Antibody substitutions against PTS glucose transporter subunit IIA

Target sequence: MSRDFILEAPVRGTVSPLAQVPDRAFADEMLGPGIALDPTDTGTVTVGAPAAGLIRTIHPHAFVLQVSPKLAALVHLGIDTYRAGADQFKMLIEPGRYVNRMEPIIEWNIDRTVESKFAPWVVVTILGFHTDEMSLTPAVEYGDRVCPGQQILQLHCDQD

Starting antibody Fv, numbered sequentially along each chain: VH: EVKLEESGGGLVQPGGSMKLSCVASGFKISLTPMNWVRQSPEKGLDWVAEIDVKELDIVTHYAESVKGRFTISRDDSKNSVYLQMNNLRPEDTGIYYCTPGRNPFGYWGQGTLVTVSA VL: DVVMTQTPLSLPVSLGDQASISCRSSQSLVSKNGENMLHWFLQKPGQSPKLLIYKASNRHSGVPERFSGSGSGTDFTLKISRVEAEDLGVYFCSQTLKTPYTFGGGTKLEIK

Co-folded model of the target and the binder:
């Protein structure tokens, strides 16, 4: 029995392939396949959950949302922002909590991130992706502008 | 910048044990599959072991030639991967590399030499 | 296990020549996403392998345009349009579709 998962844009932005992200680990898909968003909002934005699931871990700049027993989405806010001051981010959810699609997860001051010289790319990657059993299809085209909650990725899993 | 530094190799007698370490920088190993690959003049490049990033289902895979003798592990707080090698044989001799990622073997350290000789 | 076969084992060239290296797998390397999980590496003397081409045809960052990869399924080719001295060494293909991950035996690109 196969299963499909839909992931939605956690922020407003312009869709980009991971290959254009200025971070080799993301660009080379070391963490898994996915999509990038170049945010178009300014000021403080609310980052939404891209699907319903369990928040496994959360940091000021990133969270891991478990969508099935073996699969999770990583949402990462900006590049090298693990080194940024935590005052650019406000975590709204405790780890271990189940959330619904687009539930607010992090408040993010994008302007503060850019002022501190960090690139504000948002990365959504699939952890636990296995190329022999799964496929990931963009639901949008590169260069498209998306709104929070708009479908951006479809994950198909073969289930034995 | 993605970097990997292997260490812990050396000379060991057959039947002995050794633990290799790999320190990674530029990414978090907890989010990436990590692999050990070895190289010898006689066998060429030879995949050894993998530890997968699945947080609920940490999964390890081993080449048949090392299964039961080698154990791959990681310490996320030190951003490090290890290879515990027991009951070493002369055919385990080679340079051992650790390499990350689902976009395969894209980065390699300098390697660490393991010599198993009487 | 997926067996990877490279030809030739040795490829003597003159600088400026075109070079072509073949890699054949015993099974299809096409993933569920339709990608070929076949990769090419160069190892220069005394150095670690370095990724050149991933997923059959994509150049890794910093790899000169004279390198190109092609093929699909079970048959793959690495081409160097104009060989330079820095290109000399041993070339390997590998597959990462499924464990055990496997490598070709290598092709030594060397001066005639």
């Amino acid at each position: 029995m196969s299963r499909d998962f839909i992931l939605e844009a956690p922020v407003r932005g312009t869709v980009s392939p991971l290959a254009q992200v200025p971070d080799r680990a993301f660009a080379d898909e070391m963490l898994g396949p996915g999509i990038a968003l170049d945010p178009t909002d300014t000021g403080t934005v609310t980052v939404g959950a891209p699907a319903a699931g369990l928040i496994r871990t959360i940091h000021p700049h990133a969270f891991v949302l478990q969508v099935s027993p073996k699969l999770a989405a990583l949402v990462h806010l900006g590049i090298d922002t693990y080194r940024a001051g935590a005052d650019q981010f406000k975590m709204l959810i405790e780890p271990g909590r189940y959330v619904n699609r687009m539930e607010p997860i992090i408040e993010w001051n994008i302007d503060r991130t850019v002022e501190s010289k960090f690139a504000p790319w948002v990365v959504v990657t699939i952890l636990g992706f296995h190329t022999d059993e799964m496929s990931l299809t963009p639901a949008v085209e590169y260069g498209d502008r998306v709104c929070p909650g708009q479908q951006i990725l479809q994950l198909h899993c073969d289930q034995d | 910048e993605v970097k990997l530094e292997e260490s812990g190799g050396g000379l060991v007698q057959p039947g002995g044990s050794m633990k290799l370490s790999c320190v990674a920088s530029g990414f978090k190993i907890s989010l990436t599959p990590m692999n050990w690959v070895r190289q010898s003049p006689e066998k060429g490049l030879d995949w050894v072991a993998e530890i997968d990033v699945k947080e609920l289902d940490i999964v390890t895979h081993y080449a048949e030639s090392v299964k039961g003798r080698f154990t791959i592990s990681r310490d996320d707080s030190k951003n490090s991967v290890y290879l515990q090698m027991n009951n070493l044989r002369p055919e385990d001799t080679g340079i051992y590399y650790c390499t990350p990622g689902r976009n395969p073997f894209g980065y390699w350290g300098q390697g660490t030499l393991v010599t198993v000789s009487a | 296990d997926v067996v990877m076969t490279q030809t030739p084992l040795s490829l003597p060239v003159s600088l400026g020549d075109q070079a072509s290296i073949s890699c054949r797998s015993s099974q299809s390397l096409v993933s569920k996403n339709g990608e070929n999980m076949l990769h090419w590496f160069l190892q220069k003397p005394g150095q670690s392998p370095k990724l050149l081409i991933y997923k059959a045809s994509n150049r890794h960052s910093g790899v000169p345009e004279r390198f190109s990869g092609s093929g699909s399924g079970t048959d793959f080719t690495l081409k160097i349009s104009r060989v330079e001295a820095e290109d000399l060494g041993v070339y390997f293909c590998s597959q990462t579709l499924k464990t055990p991950y496997t490598f070709g035996g290598g092709t030594k690109l060397e001066i005639k």

All structures here are computer models, and every effect on binding is predicted from them rather than measured.

What follows from changing heavy Ser30 to Asp and light His60 to Glu? The modelled interaction gets weaker. His60, in CDR-L2, hydrogen-bonds to target Asp28, and Glu replaces that bond with a nearby like charge. Asp30, in CDR-H1, only grazes target Leu31. Repulsion is a plausible cause, though the pair cannot be separated.

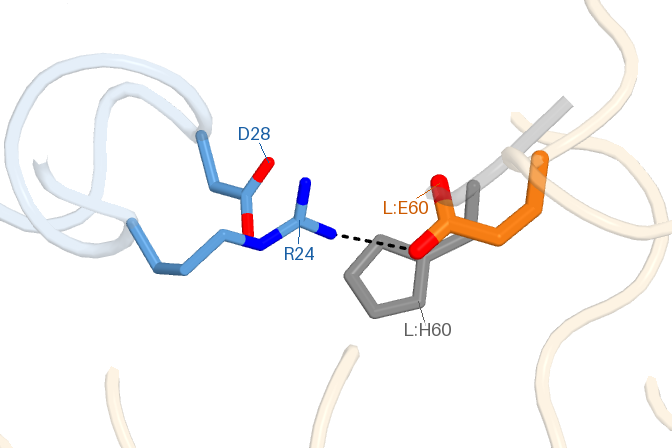
Light His60 to Glu beside target Arg24 and Asp28, with the old side chain gray, the new one orange and target residues blue. The close-ups each come from a single predicted structure, whose polar contacts are dashed; the text follows the consensus of the predictions, so the two can differ.

How does the design fare with heavy Leu56 to Phe and light Asn33 to Gln? Predicted affinity stays about the same. In CDR-H2, Phe56 leaves target Arg56 and Gln66 for Lys70, Leu71, Ala72, Leu127 and Gly128. In CDR-L1, Gln33 reaches target Phe129 but loses the hydrogen bond to the Leu136 backbone. Gains and losses may cancel, and the starting design remains the parent.

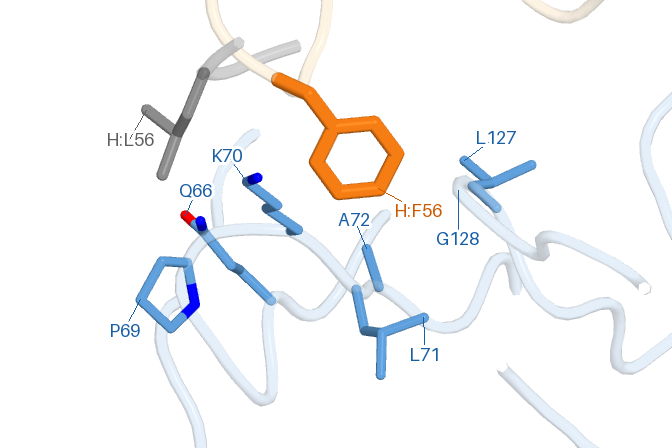
Heavy Leu56 to Phe, with target Lys70, Leu71, Ala72 and Leu127.

What does heavy Glu55 to Leu do? The modelled interaction gets much stronger. This CDR-H2 glutamate only brushes target Arg56, Thr57 and Val64, whereas leucine rests against Lys70 and Leu71. Heavy Arg102 also gains a hydrogen bond to target His130. The benefit may come from a better-seated loop as much as from added nonpolar contact. This design becomes the parent.

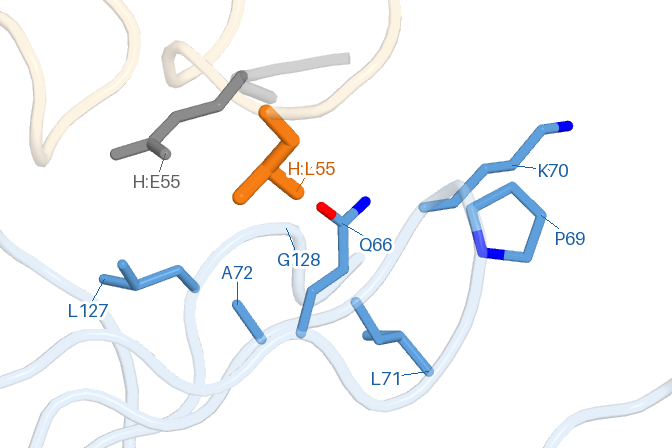
Heavy Glu55 to Leu, with target Lys70, Leu71 and their neighbors.

What happens with heavy Thr32 to Ile and heavy Val53 to Ile? The pair is expected to enhance affinity. In CDR-H1, Ile32 trades a hydrogen bond to the target Met30 backbone for packing against Met30 and Leu31. In CDR-H2, the longer Ile53 settles on target Leu127, which valine hardly reaches. Both put hydrocarbon against hydrophobic side chains, so either could account for the gain. Both carry forward.

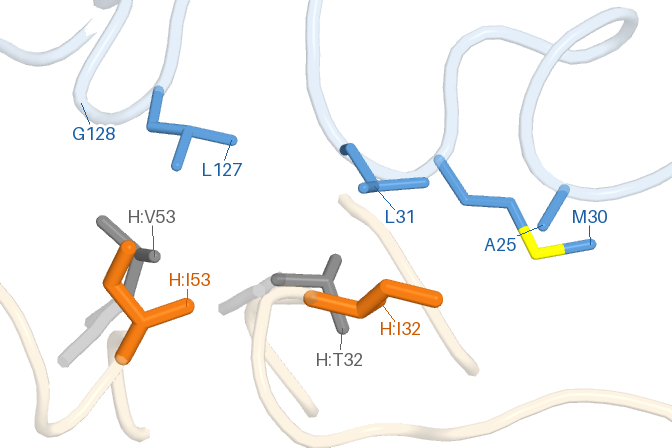
Heavy Thr32 to Ile and Val53 to Ile, with target Met30, Leu31 and Leu127.

How about light Asn33 to Val with light Ser61 to Asn? Predicted affinity falls sharply. Val33 still touches target Ser135, but its nonpolar side chain cannot hydrogen-bond to the Leu136 backbone. Position 61, in CDR-L2, stays at the fringe of target Arg24. Light Lys55 also loses its salt bridge to target Glu29, so the damage may extend beyond the substituted sites.

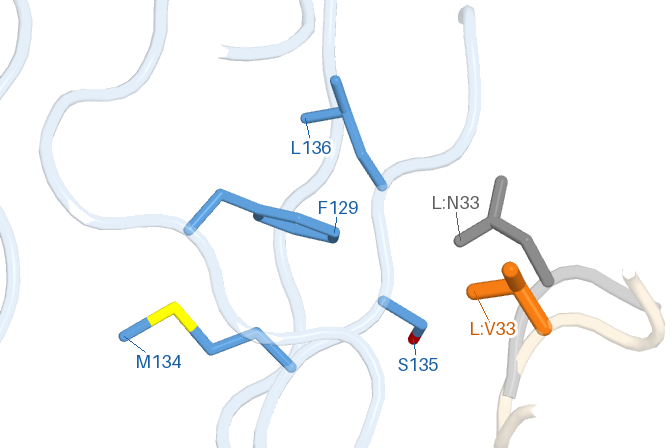
Light Asn33 to Val, with target Phe129, Met134, Ser135 and Leu136.

What is the effect of light Ser31 to Ile? The modelled interaction gets much weaker. Both residues contact target Thr131, but with Ile the neighboring light Lys32 loses its backbone hydrogen bond to Thr131 and its contact with Asp132. The bulkier, branched side chain probably holds CDR-L1 away from this target loop.

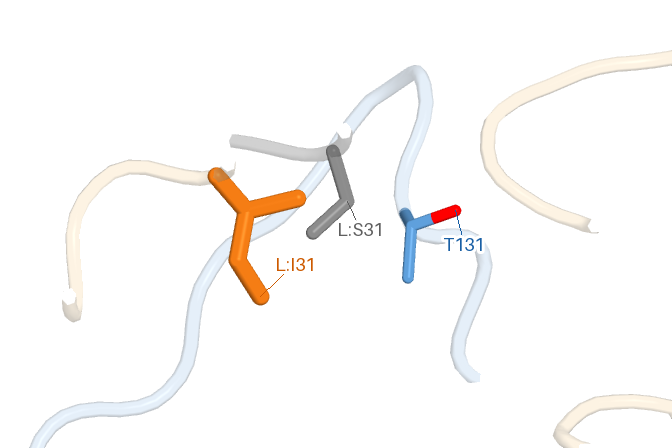
Light Ser31 to Ile beside target Thr131.

Where does heavy Leu56 to Tyr lead? It is expected to reduce affinity. In this parent, Leu56 lies against target Lys70, Leu71 and Leu127. Tyr moves to Arg56 and Thr57, hydrogen-bonding to the latter, which apparently does not repay the lost packing. Since Phe occupied that patch earlier, the hydroxyl may matter more than the ring.

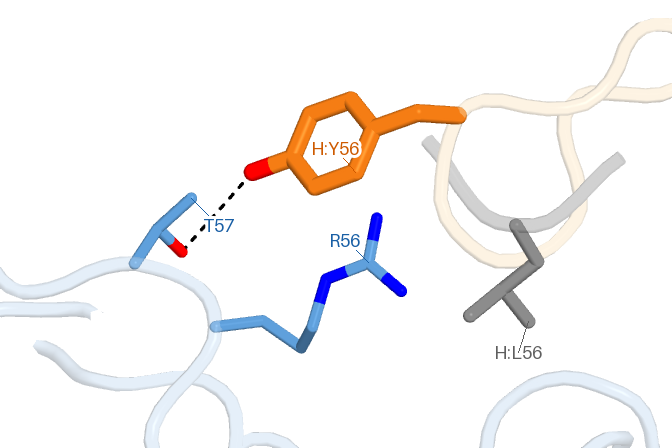
Heavy Leu56 to Tyr near target Arg56 and Thr57, with the old binder laid onto the new pose.

What comes of heavy Ile32 to Leu together with light Leu97 to Ile? The modelled interaction weakens greatly. Leu32 keeps the contacts with target Met30 and Leu31. In CDR-L3, however, Leu97 hydrogen-bonds through its backbone to target Thr131 and packs against Thr131 and Asp132, while Ile only skims them. That is the more visible loss, although either shift in branching could spoil the fit.

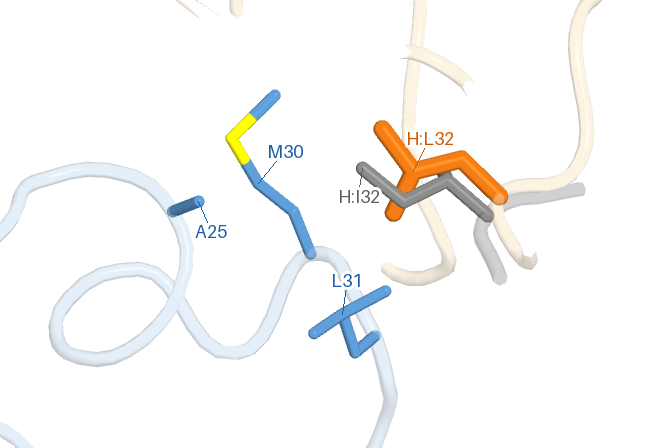
Heavy Ile32 to Leu, with target Ala25, Met30 and Leu31.

What results from heavy Leu55 to Glu and light Asn33 to Ser? Predicted affinity improves. In this parent, Leu55 sits by target Arg56 and Val64, no longer by Lys70 and Leu71. Glu keeps the Val64 contact and the backbone hydrogen bond to Arg56, and heavy Asp57 gains a salt bridge to that arginine. The smaller Ser33 preserves the bond to the target Leu136 backbone.

Undoing an earlier gain need not be costly once the surroundings have changed, though Ser33 could be supplying the benefit. Both substitutions enter the parent.

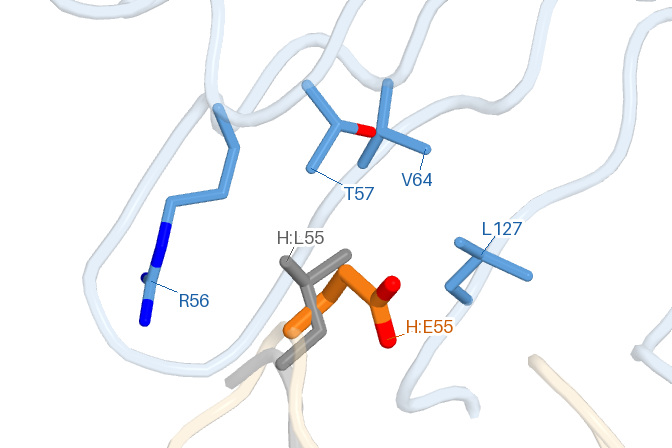
Heavy Leu55 to Glu, with target Arg56, Thr57, Val64 and Leu127.

How does heavy Pro33 to Met turn out? The modelled interaction gets weaker. This CDR-H1 proline touches target Met30 only lightly, and methionine makes no lasting contact. The contacts explain little here; proline's rigid ring may help shape the loop.

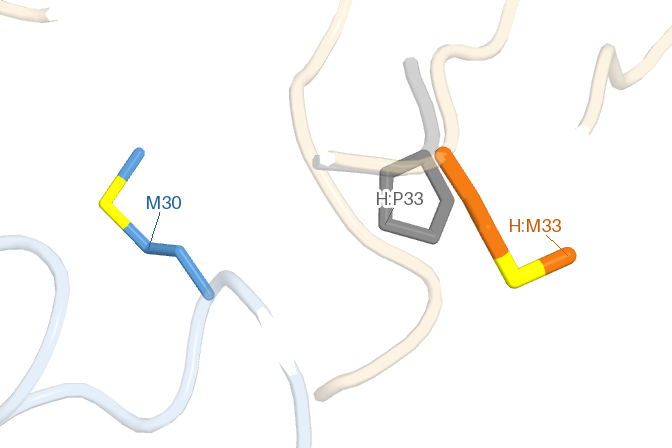
Heavy Pro33 to Met near target Met30.

What if the substitution is heavy Leu56 to Asp? A large drop in affinity is predicted. Leucine's contacts with target Gln66, Lys70, Leu71 and Leu127 give way to a glancing one with Arg56. Heavy Ile53 and Glu55 also lose their hold. A short, charged side chain seems unable to anchor CDR-H2 on this largely nonpolar patch, despite the basic residues nearby.

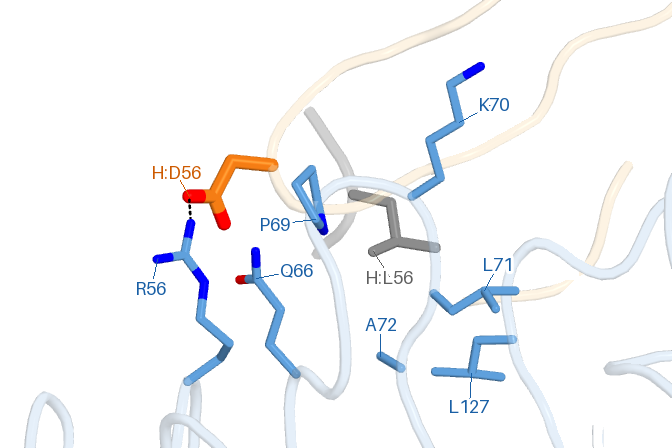
Heavy Leu56 to Asp, with target Arg56, Gln66, Lys70, Leu71 and Leu127.

How does heavy Ile32 to Leu work alongside light Lys98 to Glu? The pair is expected to reduce affinity greatly. In CDR-L3, Lys98 lies against target Asp132, so Glu brings two negative charges together. Leu32 again contacts target Met30 and Leu31, while heavy Val2 loses Arg24 and Met30. Repulsion probably contributes, but Leu32 has now appeared in two large losses and may share the responsibility.

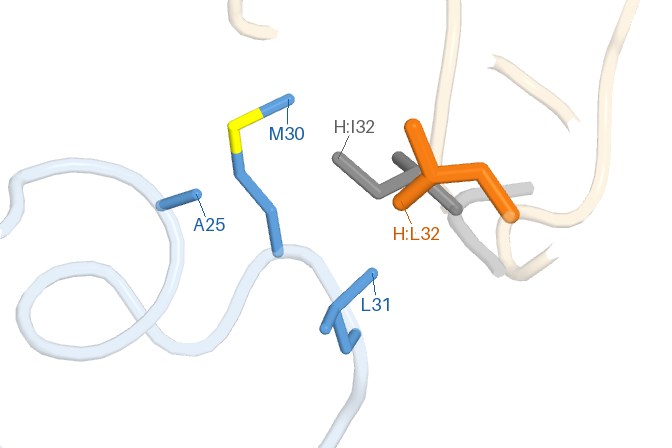
Heavy Ile32 to Leu beside target Ala25, Met30 and Leu31.

What do heavy Asp52 to Leu and heavy Lys54 to Tyr bring? The modelled interaction becomes far weaker. Leu52 gives up a marginal contact with target His130. Tyr54 leaves the edge of target Arg56, packs against Pro69, Lys70, Leu71 and Gly128, and hydrogen-bonds to the Lys70 and Leu71 backbone. Meanwhile heavy Leu31, Ile53 and Glu55 lose target Leu74, Leu127 and Val64, respectively. The new CDR-H2 contacts appear to come at the expense of better ones.

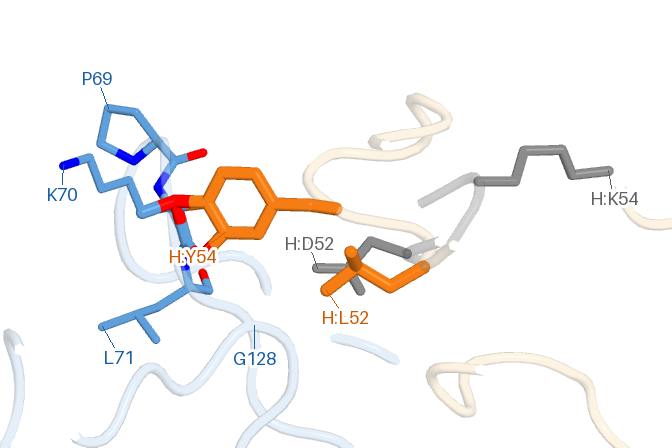
Heavy Lys54 to Tyr and Asp52 to Leu, with target Pro69, Lys70, Leu71 and Gly128 and the old binder laid onto the new pose.

What is the outcome of heavy Pro33 to Ser with light His60 to Met? Predicted affinity declines. Faint contacts with target Met30 and Asp28, respectively, disappear, which explains little. Losing proline's rigidity would fit the earlier Met33 result, but the light-chain substitution may also count.

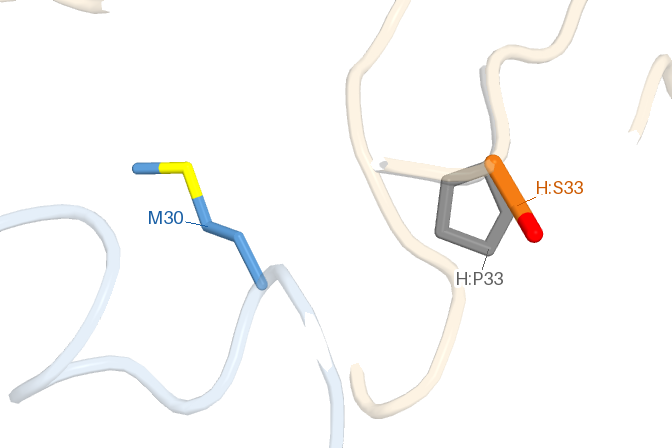
Heavy Pro33 to Ser near target Met30.

What happens on changing heavy Ile32 to Phe and light Leu97 to Asn? The modelled interaction gets much weaker. Phe32 adds target Ala25 to its contacts, but heavy Val2 and Phe27 both lose target Met30, suggesting crowding. Asn97 swaps packing on target Thr131 and Asp132 for extra hydrogen bonds, which may be worth little where water competes. Neither effect is isolated.

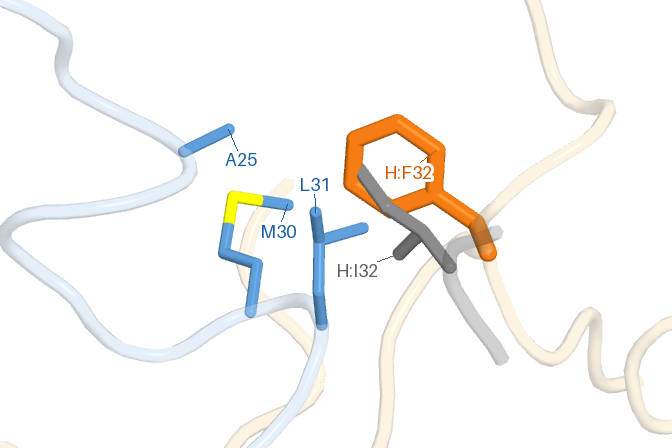
Heavy Ile32 to Phe, with target Ala25, Met30 and Leu31.

The best design overall comes from round nine. It differs from the start by heavy Thr32 to Ile, heavy Val53 to Ile and light Asn33 to Ser, with heavy position 55 back at Glu. Its interface is modelled with confidence, and its predicted affinity is far higher than the starting design's.

Its sequence is: VH: EVKLEESGGGLVQPGGSMKLSCVASGFKISLIPMNWVRQSPEKGLDWVAEIDIKELDIVTHYAESVKGRFTISRDDSKNSVYLQMNNLRPEDTGIYYCTPGRNPFGYWGQGTLVTVSA VL: DVVMTQTPLSLPVSLGDQASISCRSSQSLVSKSGENMLHWFLQKPGQSPKLLIYKASNRHSGVPERFSGSGSGTDFTLKISRVEAEDLGVYFCSQTLKTPYTFGGGTKLEIK

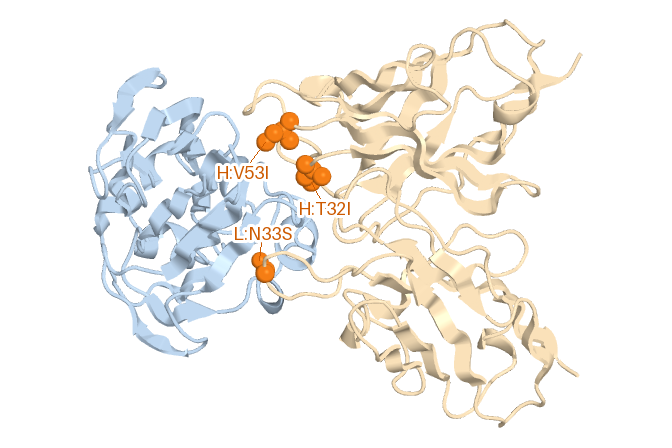
The whole final complex, with the target pale blue, the binder pale orange and side chains that differ from the start as orange spheres.

The predictions favor aliphatic side chains on two target patches. Met30 and Leu31 are covered by heavy Ile32 and its neighbors, with Pro33 kept in the loop. The surface around Leu71 and Leu127 takes heavy Ile53 and Leu56. Heavy position 55 can be Leu or Glu, depending on its surroundings.

Along target residues 131 to 136, the models favor close backbone contact: a small residue at light 31, a small hydrogen-bonding one at light 33, and Leu at light 97. Charges are complementary around the interface, with light Lys32, Lys55 and Lys98 near target Asp158, Glu29 and Asp132, and heavy Asp57 against target Arg56.

The predictions argue most directly against Asp or Tyr at heavy 56, Ile at light 31 and Met at heavy 33. Paired substitutions also caution against acids facing target Asp28 or Asp132, Leu or Phe at heavy 32, and bulky residues that win contacts by displacing their neighbors.